# A minibinder on the strand edge of a YopX domain

The starting design is a 74-residue minibinder that lays its fourth strand alongside a strand of the target, a YopX protein domain-containing protein.

Target: MREIEFRGKRIDNREWIYGNLMQFEDSATFIFADERKGASTLTYAHFIINNMHAIDEKTLGSCIGREDEDEKTIFENDIVQVVLEHWPMGYYQEVEYIGVVKYDTDICAYYLDLIKPPALSGETIPNEIDGIKITREDPEDFDTRFYFDANVDSAAMTVIGNIHENPELLEGTE

Starting design: NSYELVKEIVLDDDGEIYTAKIYETNGGKGFILEVYDSNDKLILKIHAQADPDIMDEEDILELLKFRKKYLEQQ

Computed backbone of the complex, before any changes:
Amino acid sequence: MREIEFRGKRIDNREWIYGNLMQFEDSATFIFADERKGASTLTYAHFIINNMHAIDEKTLGSCIGREDEDEKTIFENDIVQVVLEHWPMGYYQEVEYIGVVKYDTDICAYYLDLIKPPALSGETIPNEIDGIKITREDPEDFDTRFYFDANVDSAAMTVIGNIHENPELLEGTE
Amino acid sequence: NSYELVKEIVLDDDGEIYTAKIYETNGGKGFILEVYDSNDKLILKIHAQADPDIMDEEDILELLKFRKKYLEQQ
Repeated sequence: MREIEFRGKRIDNREWIYGNLMQFEDSATFIFADERKGASTLTYAHFIINNMHAIDEKTLGSCIGREDEDEKTIFENDIVQVVLEHWPMGYYQEVEYIGVVKYDTDICAYYLDLIKPPALSGETIPNEIDGIKITREDPEDFDTRFYFDANVDSAAMTVIGNIHENPELLEGTE
Repeated sequence: NSYELVKEIVLDDDGEIYTAKIYETNGGKGFILEVYDSNDKLILKIHAQADPDIMDEEDILELLKFRKKYLEQQ
């Protein structure tokens, strides 16, 4: 079951609200929670109007259809840590990616906009194995984007904050 | 990107005639509602990303009423 969910900060109290999006043209943007469970005598419009809240459009973000390892839904503008394991030539390594969740409209895909170079840890790969020179990638040549794909389904992903509440996590990326 | 008109409703609110047009968006996961008065003037436009179980006449009239009250309070 797939569900598109949005979040935004309410203008009246600065709290996050999650749910469905409604935008009046030339007017405010609203989010209302999907709480149509149980009996109701209200029309659908009355339900929406009674449950929707105006939000700060700068904080609006959609879910990406994935959860982190603590079952927290991942949204646009979340700051996410992804750790991938791999074994180049039998040596154990981990690569850590940290970035802001963004959407690429050209390819219709979510990605991490990396806030620092990917961090490599684990076993050291020799410069030469069996007479064959091992070429290592220069750290300064890293991609600035890490796209979510099927390979991250087994990754350790953790939401560590978002740009609206945790701007300090973006410090040091100059 | 692809907008498909899926519903057109003539509304009568105590003699005031409106025409509502509903377009399906995002493969049926969203909609656009446009409401025109009797002079063909666009008086309400909503973009929604919500459950496609969609507005009947009563719902549209309530949204129009809400918009009027909301704008008066701005």

The binder's backbone pairs with target Leu21, Gln23 and Glu25, while its helix covers target Phe24, Phe30, Ala45 and Ile49. All structures and binding effects here are a prediction model's plausible guesses, not measurements.

Each trial edits the incumbent, the best design so far. Residues belong to the binder unless marked as the target's.

## The pairing strand and its neighbours

Q: Trial 1 puts valine in place of Ile54, which has no steady contact, and tyrosine in place of Arg67, which grazes target Phe24. Is binding enhanced?

A: Yes, greatly, in the prediction, and this becomes the incumbent. Val54 meets target Tyr44, and Tyr67 lies against target Phe24 and Ser27. The strand slides, so Ile43 replaces Lys45 opposite target Glu25. Aromatic packing may favor this register.

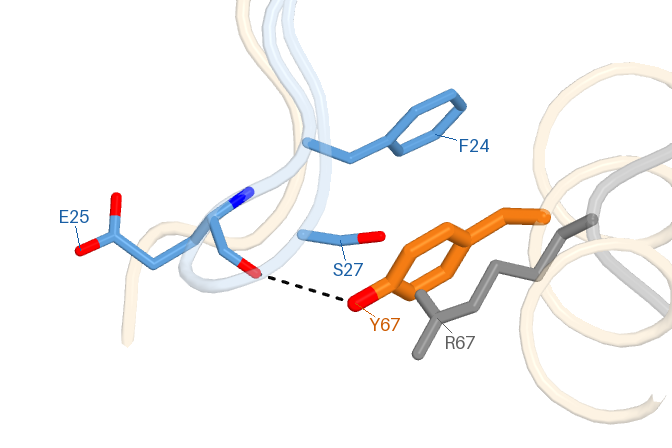
Tyrosine (new, orange) in place of Arg67 (old, gray), with target Phe24, Glu25 and Ser27 (blue). Only one of the repeated predictions is pictured each time, with dashes for its possible hydrogen bonds; the text goes by what most predictions agree on, which may be fewer bonds.

Q: Say trial 2 engineers aspartate in place of peripheral Asn26, proline in place of Ile43, and isoleucine in place of Gln49, which hydrogen-bonds to target Ile4 and Asn20. Gain, loss or no real change?

A: A large predicted loss. Ile49 packs against target Ile4, Phe6 and Leu21, but Asp26 and Pro43 lack steady contacts and the strand slips back. Proline, having no backbone NH, plausibly disrupts pairing.

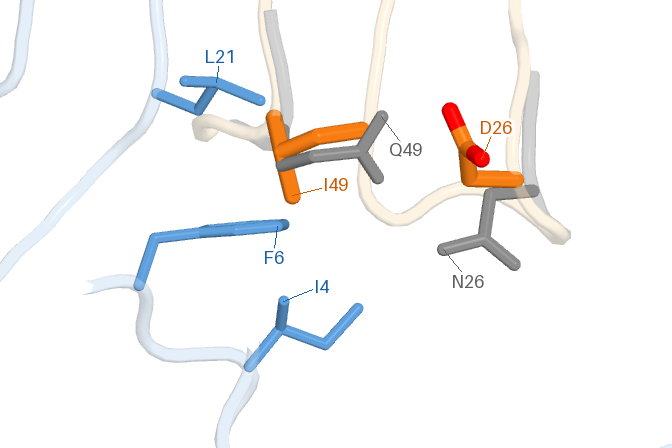
Isoleucine in place of Gln49 and aspartate in place of Asn26, the old binder overlaid on the new pose, with target Ile4, Phe6 and Leu21.

Q: Trial 3 tries lysine in place of Ile46, which rests on target Met22 and Phe32, and alanine in place of Leu71, which brushes target Ser27. Is binding compromised?

A: Yes, severely, by prediction. No reliable pose emerges, so the cause is uncertain, though burying a charge against that nonpolar patch would be costly.

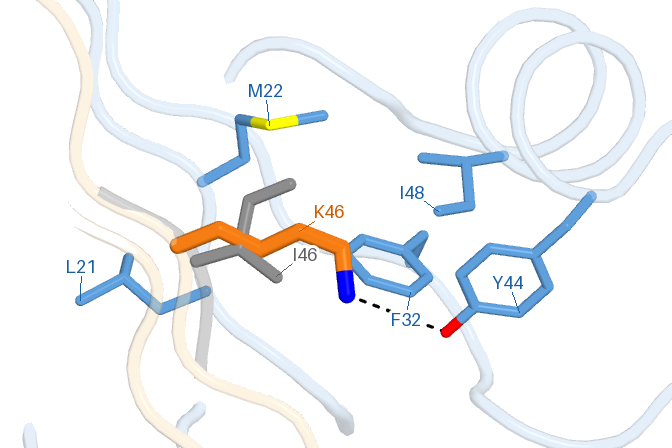
Lysine in place of Ile46, with target Met22, Phe32 and neighbours.

## The helix face and flanking loops

Q: Trial 4 has valine in place of Ile43 and aspartate in place of Glu62, which touches target Thr43, Ala45 and His46. Does binding improve?

A: No, predicted binding is essentially unaltered, and the incumbent stays. Val43 keeps the backbone bond to target Glu25. The shorter Asp62 scarcely reaches its neighbours, but Asp59 bonds to target Thr43, perhaps compensating.

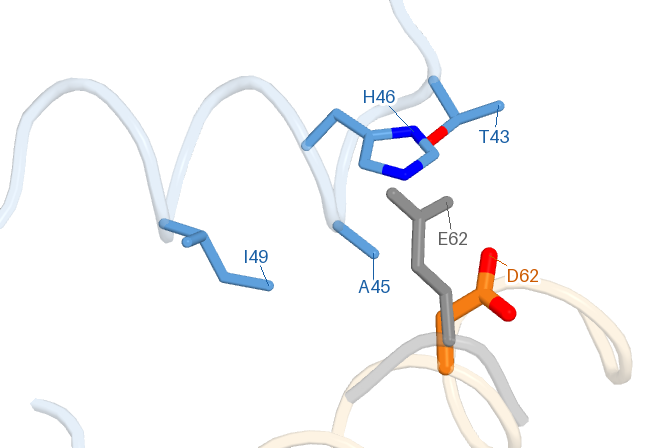
Aspartate in place of Glu62, with target Thr43, Ala45 and His46.

Q: Suppose trial 5 installs lysine in place of Glu4 and asparagine in place of Gln73, both without steady contacts, plus arginine in place of Tyr67, beside target Phe24 and Ser27. Gain, loss or neither?

A: A large computed loss. Arg67 forms a salt bridge with target Asp26, but the original register returns. Since the other edited sites remain out of contact, Tyr67 probably holds the newer register.

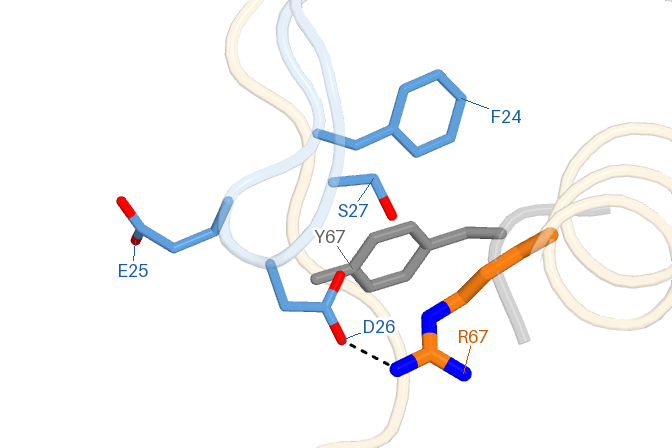
Arginine in place of Tyr67, with target Phe24, Asp26 and Ser27.

Q: Trial 6 uses asparagine in place of His47, which contacts target Phe6 and Leu21, phenylalanine in place of Met55, which touches target Tyr44, and tyrosine in place of Asp59, which bonds to the backbone of target Tyr44 and Ala45. Does binding suffer?

A: Yes, heavily, in the model. Asn47 pairs with target Gln23 instead, Phe55 loses contact, and Tyr59 only packs against target Ala45. Losing a carboxylate suited to capping the target helix may contribute.

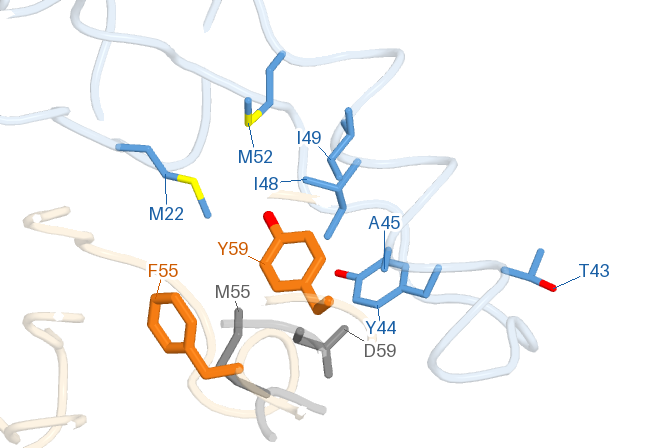
Tyrosine in place of Asp59 and phenylalanine in place of Met55, with target Thr43, Tyr44 and Ala45.

Q: Trial 7 brings tyrosine in place of Leu44 (on target Met22 and Phe24), tyrosine in place of Leu63 (on target Ala45 and Ile49), and tryptophan in place of Tyr70 (on target Ala28 and Phe30). Is binding enhanced?

A: No, it is predicted to weaken. Trp70 keeps the same partners and Tyr63 adds target Met22, but Tyr44 loses that residue and the strand slips. The larger rings at 44 and 63 may crowd the interface.

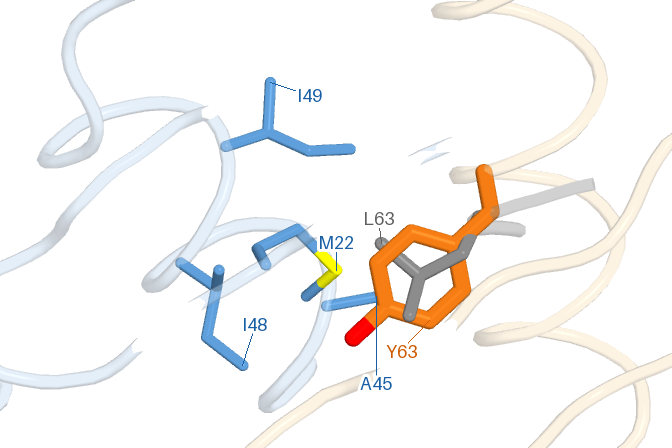
Tyrosine in place of Leu63, with target Met22, Ala45 and Ile49.

Q: Say trial 8 introduces glutamate in place of Lys45 (paired with target Gln23), arginine in place of Gln49 (bonded to target Ile4 and Asn20), and tryptophan in place of Tyr70 (on target Ala28 and Phe30). Gain, loss or no real change?

A: A predicted gain, and all these edits enter the incumbent. Glu45 keeps the pairing, and Trp70 covers target Ser27 and Ala28. Arg49 retains glutamine's bonds and adds a salt bridge to target Asp34, a plausible but unisolated source of the gain.

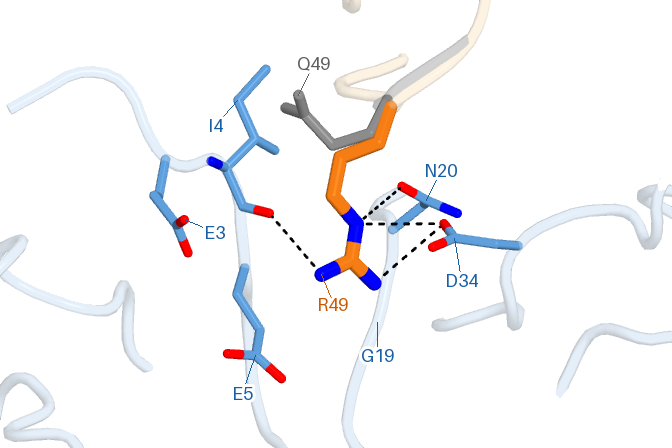
Arginine in place of Gln49, with target Ile4, Asn20 and Asp34.

## Where strand and helix meet

Q: Trial 9 places methionine in place of Leu44, on target Met22 and Phe24, and tyrosine in place of Glu62, which hydrogen-bonds to target Thr43 and His46. Is binding compromised?

A: No, it is predicted to match the incumbent, which stays. Met44 retains only target Phe24, and Tyr62 still bonds to target His46. Similar hydrophobicity at 44 and continued hydrogen bonding at 62 may suffice.

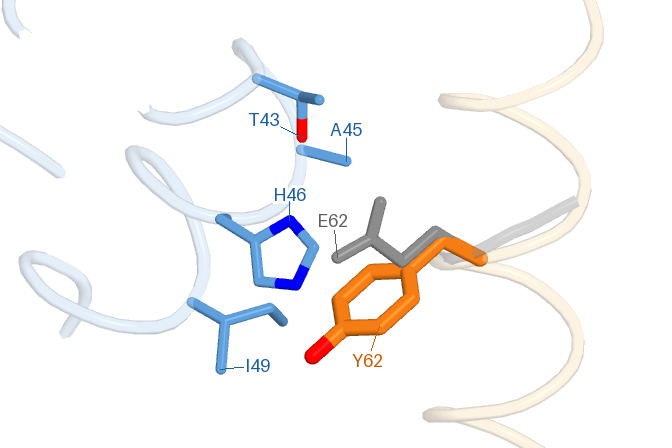
Tyrosine in place of Glu62, with target Thr43, Ala45 and His46.

Q: At those same sites, trial 10 tries asparagine in place of Leu44 and aspartate in place of Glu62. Does binding improve?

A: No, modelled binding falls sharply. Asp62 holds target His46, but Asn44 only skims target Phe24, and the strand slips, bringing Glu45 near the like-charged target Glu25. Asp62 is tolerated in trial 4, so polar Asn44 is the likelier cause.

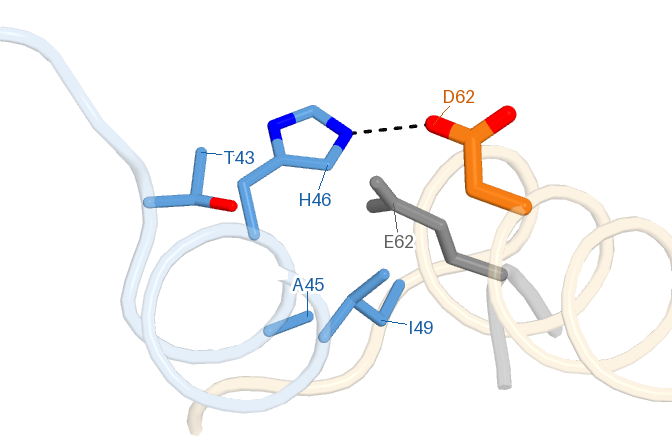
Aspartate in place of Glu62, with target Thr43, Ala45 and His46.

Q: Suppose trial 11 combines lysine in place of Leu44 (on target Met22 and Phe24), tyrosine in place of Glu45 (paired with target Gln23), and methionine in place of Leu63 (on target Met22, Ala45 and Ile49). Gain, loss or neither?

A: A computed loss. Lys44 keeps leucine's partners and Tyr45 stays paired, while Met63 trades target Met22 and Ile49 for target Ile48. Charge on a nonpolar patch, or altered helix packing, could be responsible.

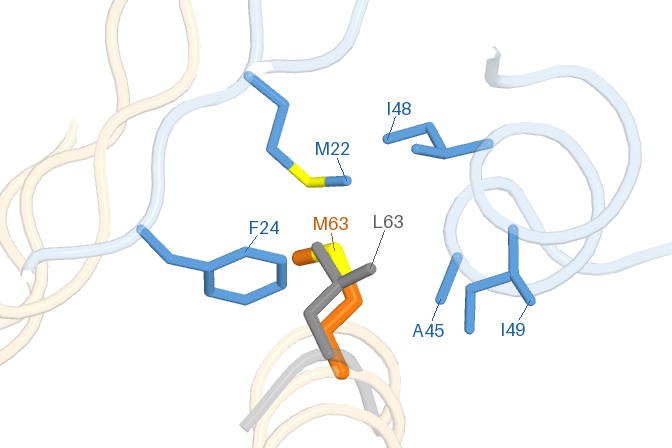
Methionine in place of Leu63, with target Met22, Ala45, Ile48 and Ile49.

Q: Trial 12 has glutamine in place of Leu44, on target Met22 and Phe24, and arginine in place of His47, on target Phe6 and Leu21. Does binding suffer?

A: Yes, a steep drop is predicted. Gln44 makes only glancing contact, and Arg47 pairs with target Gln23 as the strand slips. Both original side chains may help fix the register.

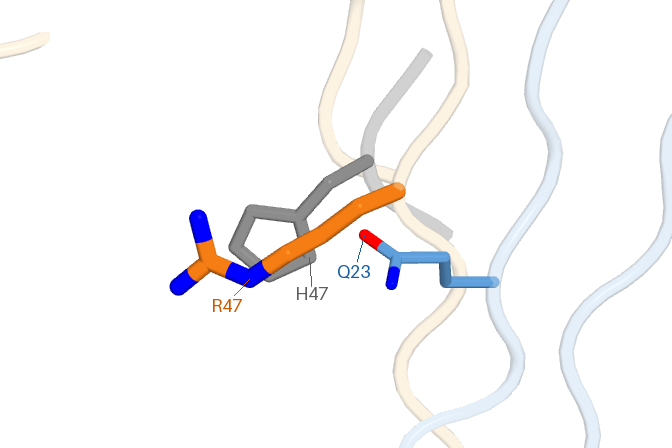
Arginine in place of His47, the old binder overlaid on the new pose, with target Gln23.

## Along the strand and into the loops

Q: Trial 13 puts lysine in place of Glu45, paired with target Gln23, and aspartate in place of Val54, on target Tyr44. Is binding enhanced?

A: No, predicted binding barely changes, and the incumbent stays. Lys45 keeps the backbone bond, suggesting that charge matters little there. Asp54 still meets target Tyr44, despite nearing target Glu35.

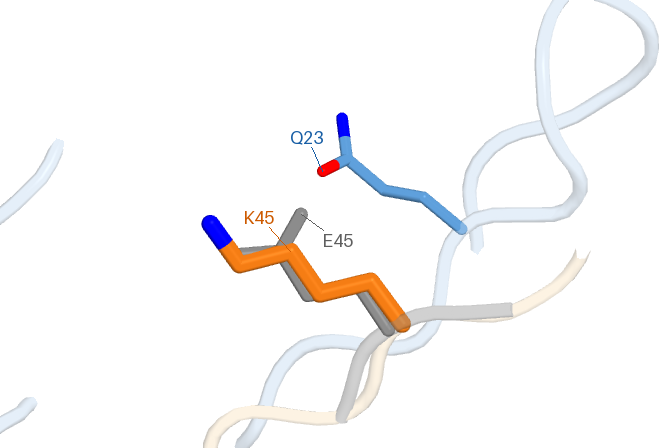
Lysine in place of Glu45, with target Gln23.

Q: Say trial 14 engineers valine in place of Leu44 (on target Met22 and Phe24), isoleucine in place of Ala48 (on target Asn20 and Phe32), and leucine in place of Val54 (on target Tyr44). Gain, loss or no real change?

A: A modelled loss. Val44 misses target Met22. Ile48 and Leu54 both touch target Tyr44, but Phe31 no longer does, so their bulk may displace it.

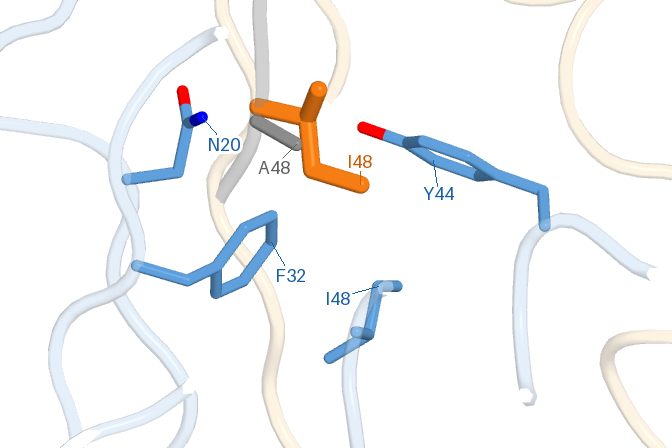
Isoleucine in place of Ala48, with target Asn20, Phe32 and Tyr44.

Q: Trial 15 uses serine in place of Asn1 (grazing target Met1 and Arg2), leucine in place of Glu45 (paired with target Gln23), and lysine in place of Arg49 (salt-bridged to target Asp34). Is binding compromised?

A: No, the prediction matches the incumbent, which is retained. Ser1 has no steady contact, Leu45 stays paired, and Lys49 preserves the salt bridge, suggesting that either positive side chain serves.

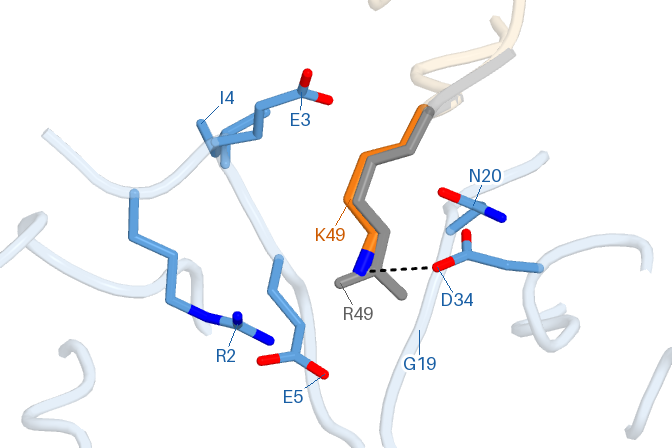
Lysine in place of Arg49, with target Glu3, Asn20 and Asp34.

Q: Trial 16 tries valine in place of Asn26, on target Arg2, and alanine in place of Ile46, on target Met22 and Phe32. Does binding improve?

A: No, computed binding is about level, and the incumbent stays. Val26 loses contact, and Ala46 keeps only target Met22. Set beside trial 3, this suggests that position 46 tolerates shrinking better than charge.

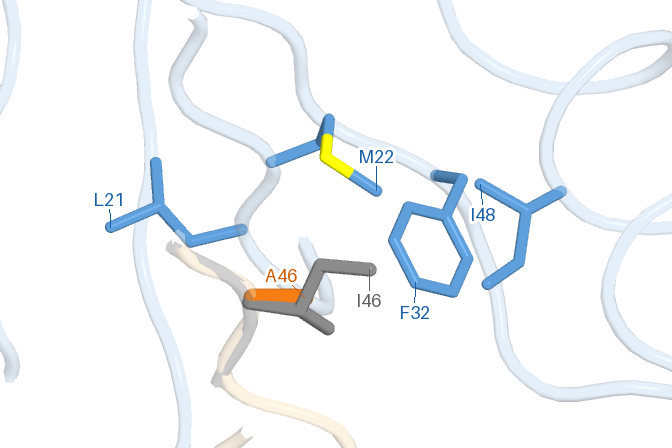
Alanine in place of Ile46, with target Met22 and Phe32.

## What this target wants

The best design comes from trial 8, carrying Glu45, Arg49, Val54, Tyr67 and Trp70. Its modelled interface is confident, and it is predicted to bind far better than the start.

Best design: NSYELVKEIVLDDDGEIYTAKIYETNGGKGFILEVYDSNDKLILEIHARADPDVMDEEDILELLKFYKKWLEQQ

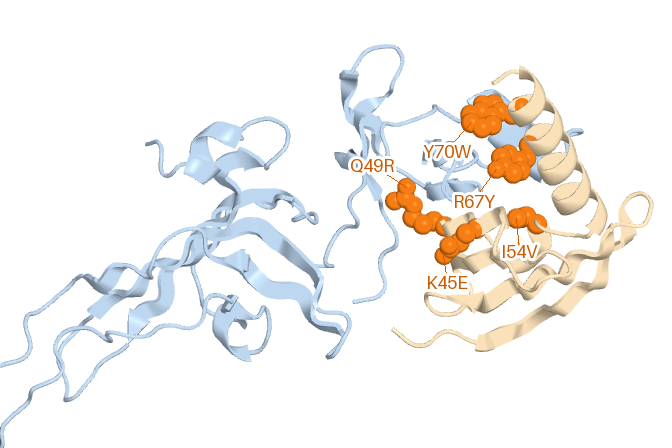
The whole complex, target pale blue and binder pale orange, with side chains that differ from the start as orange spheres.

The predictions favor a strand whose positions 43, 45 and 47 pair with target Glu25, Gln23 and Leu21, apparently steadied by Tyr67 against target Phe24. They favor leucine or methionine at 44, a nonpolar residue at 46, and a positive charge at 49 for target Asp34. His47, small Ala48, helix-capping Asp59 and Leu63 seem worth keeping, although none is tested alone. Positions 45, 54 and 62 look tolerant.

The predictions discourage proline in the pairing strand, arginine at 67, polar or charged residues at 44, lysine at 46, and extra bulk where the strand and helix close over target Met22 and Phe24.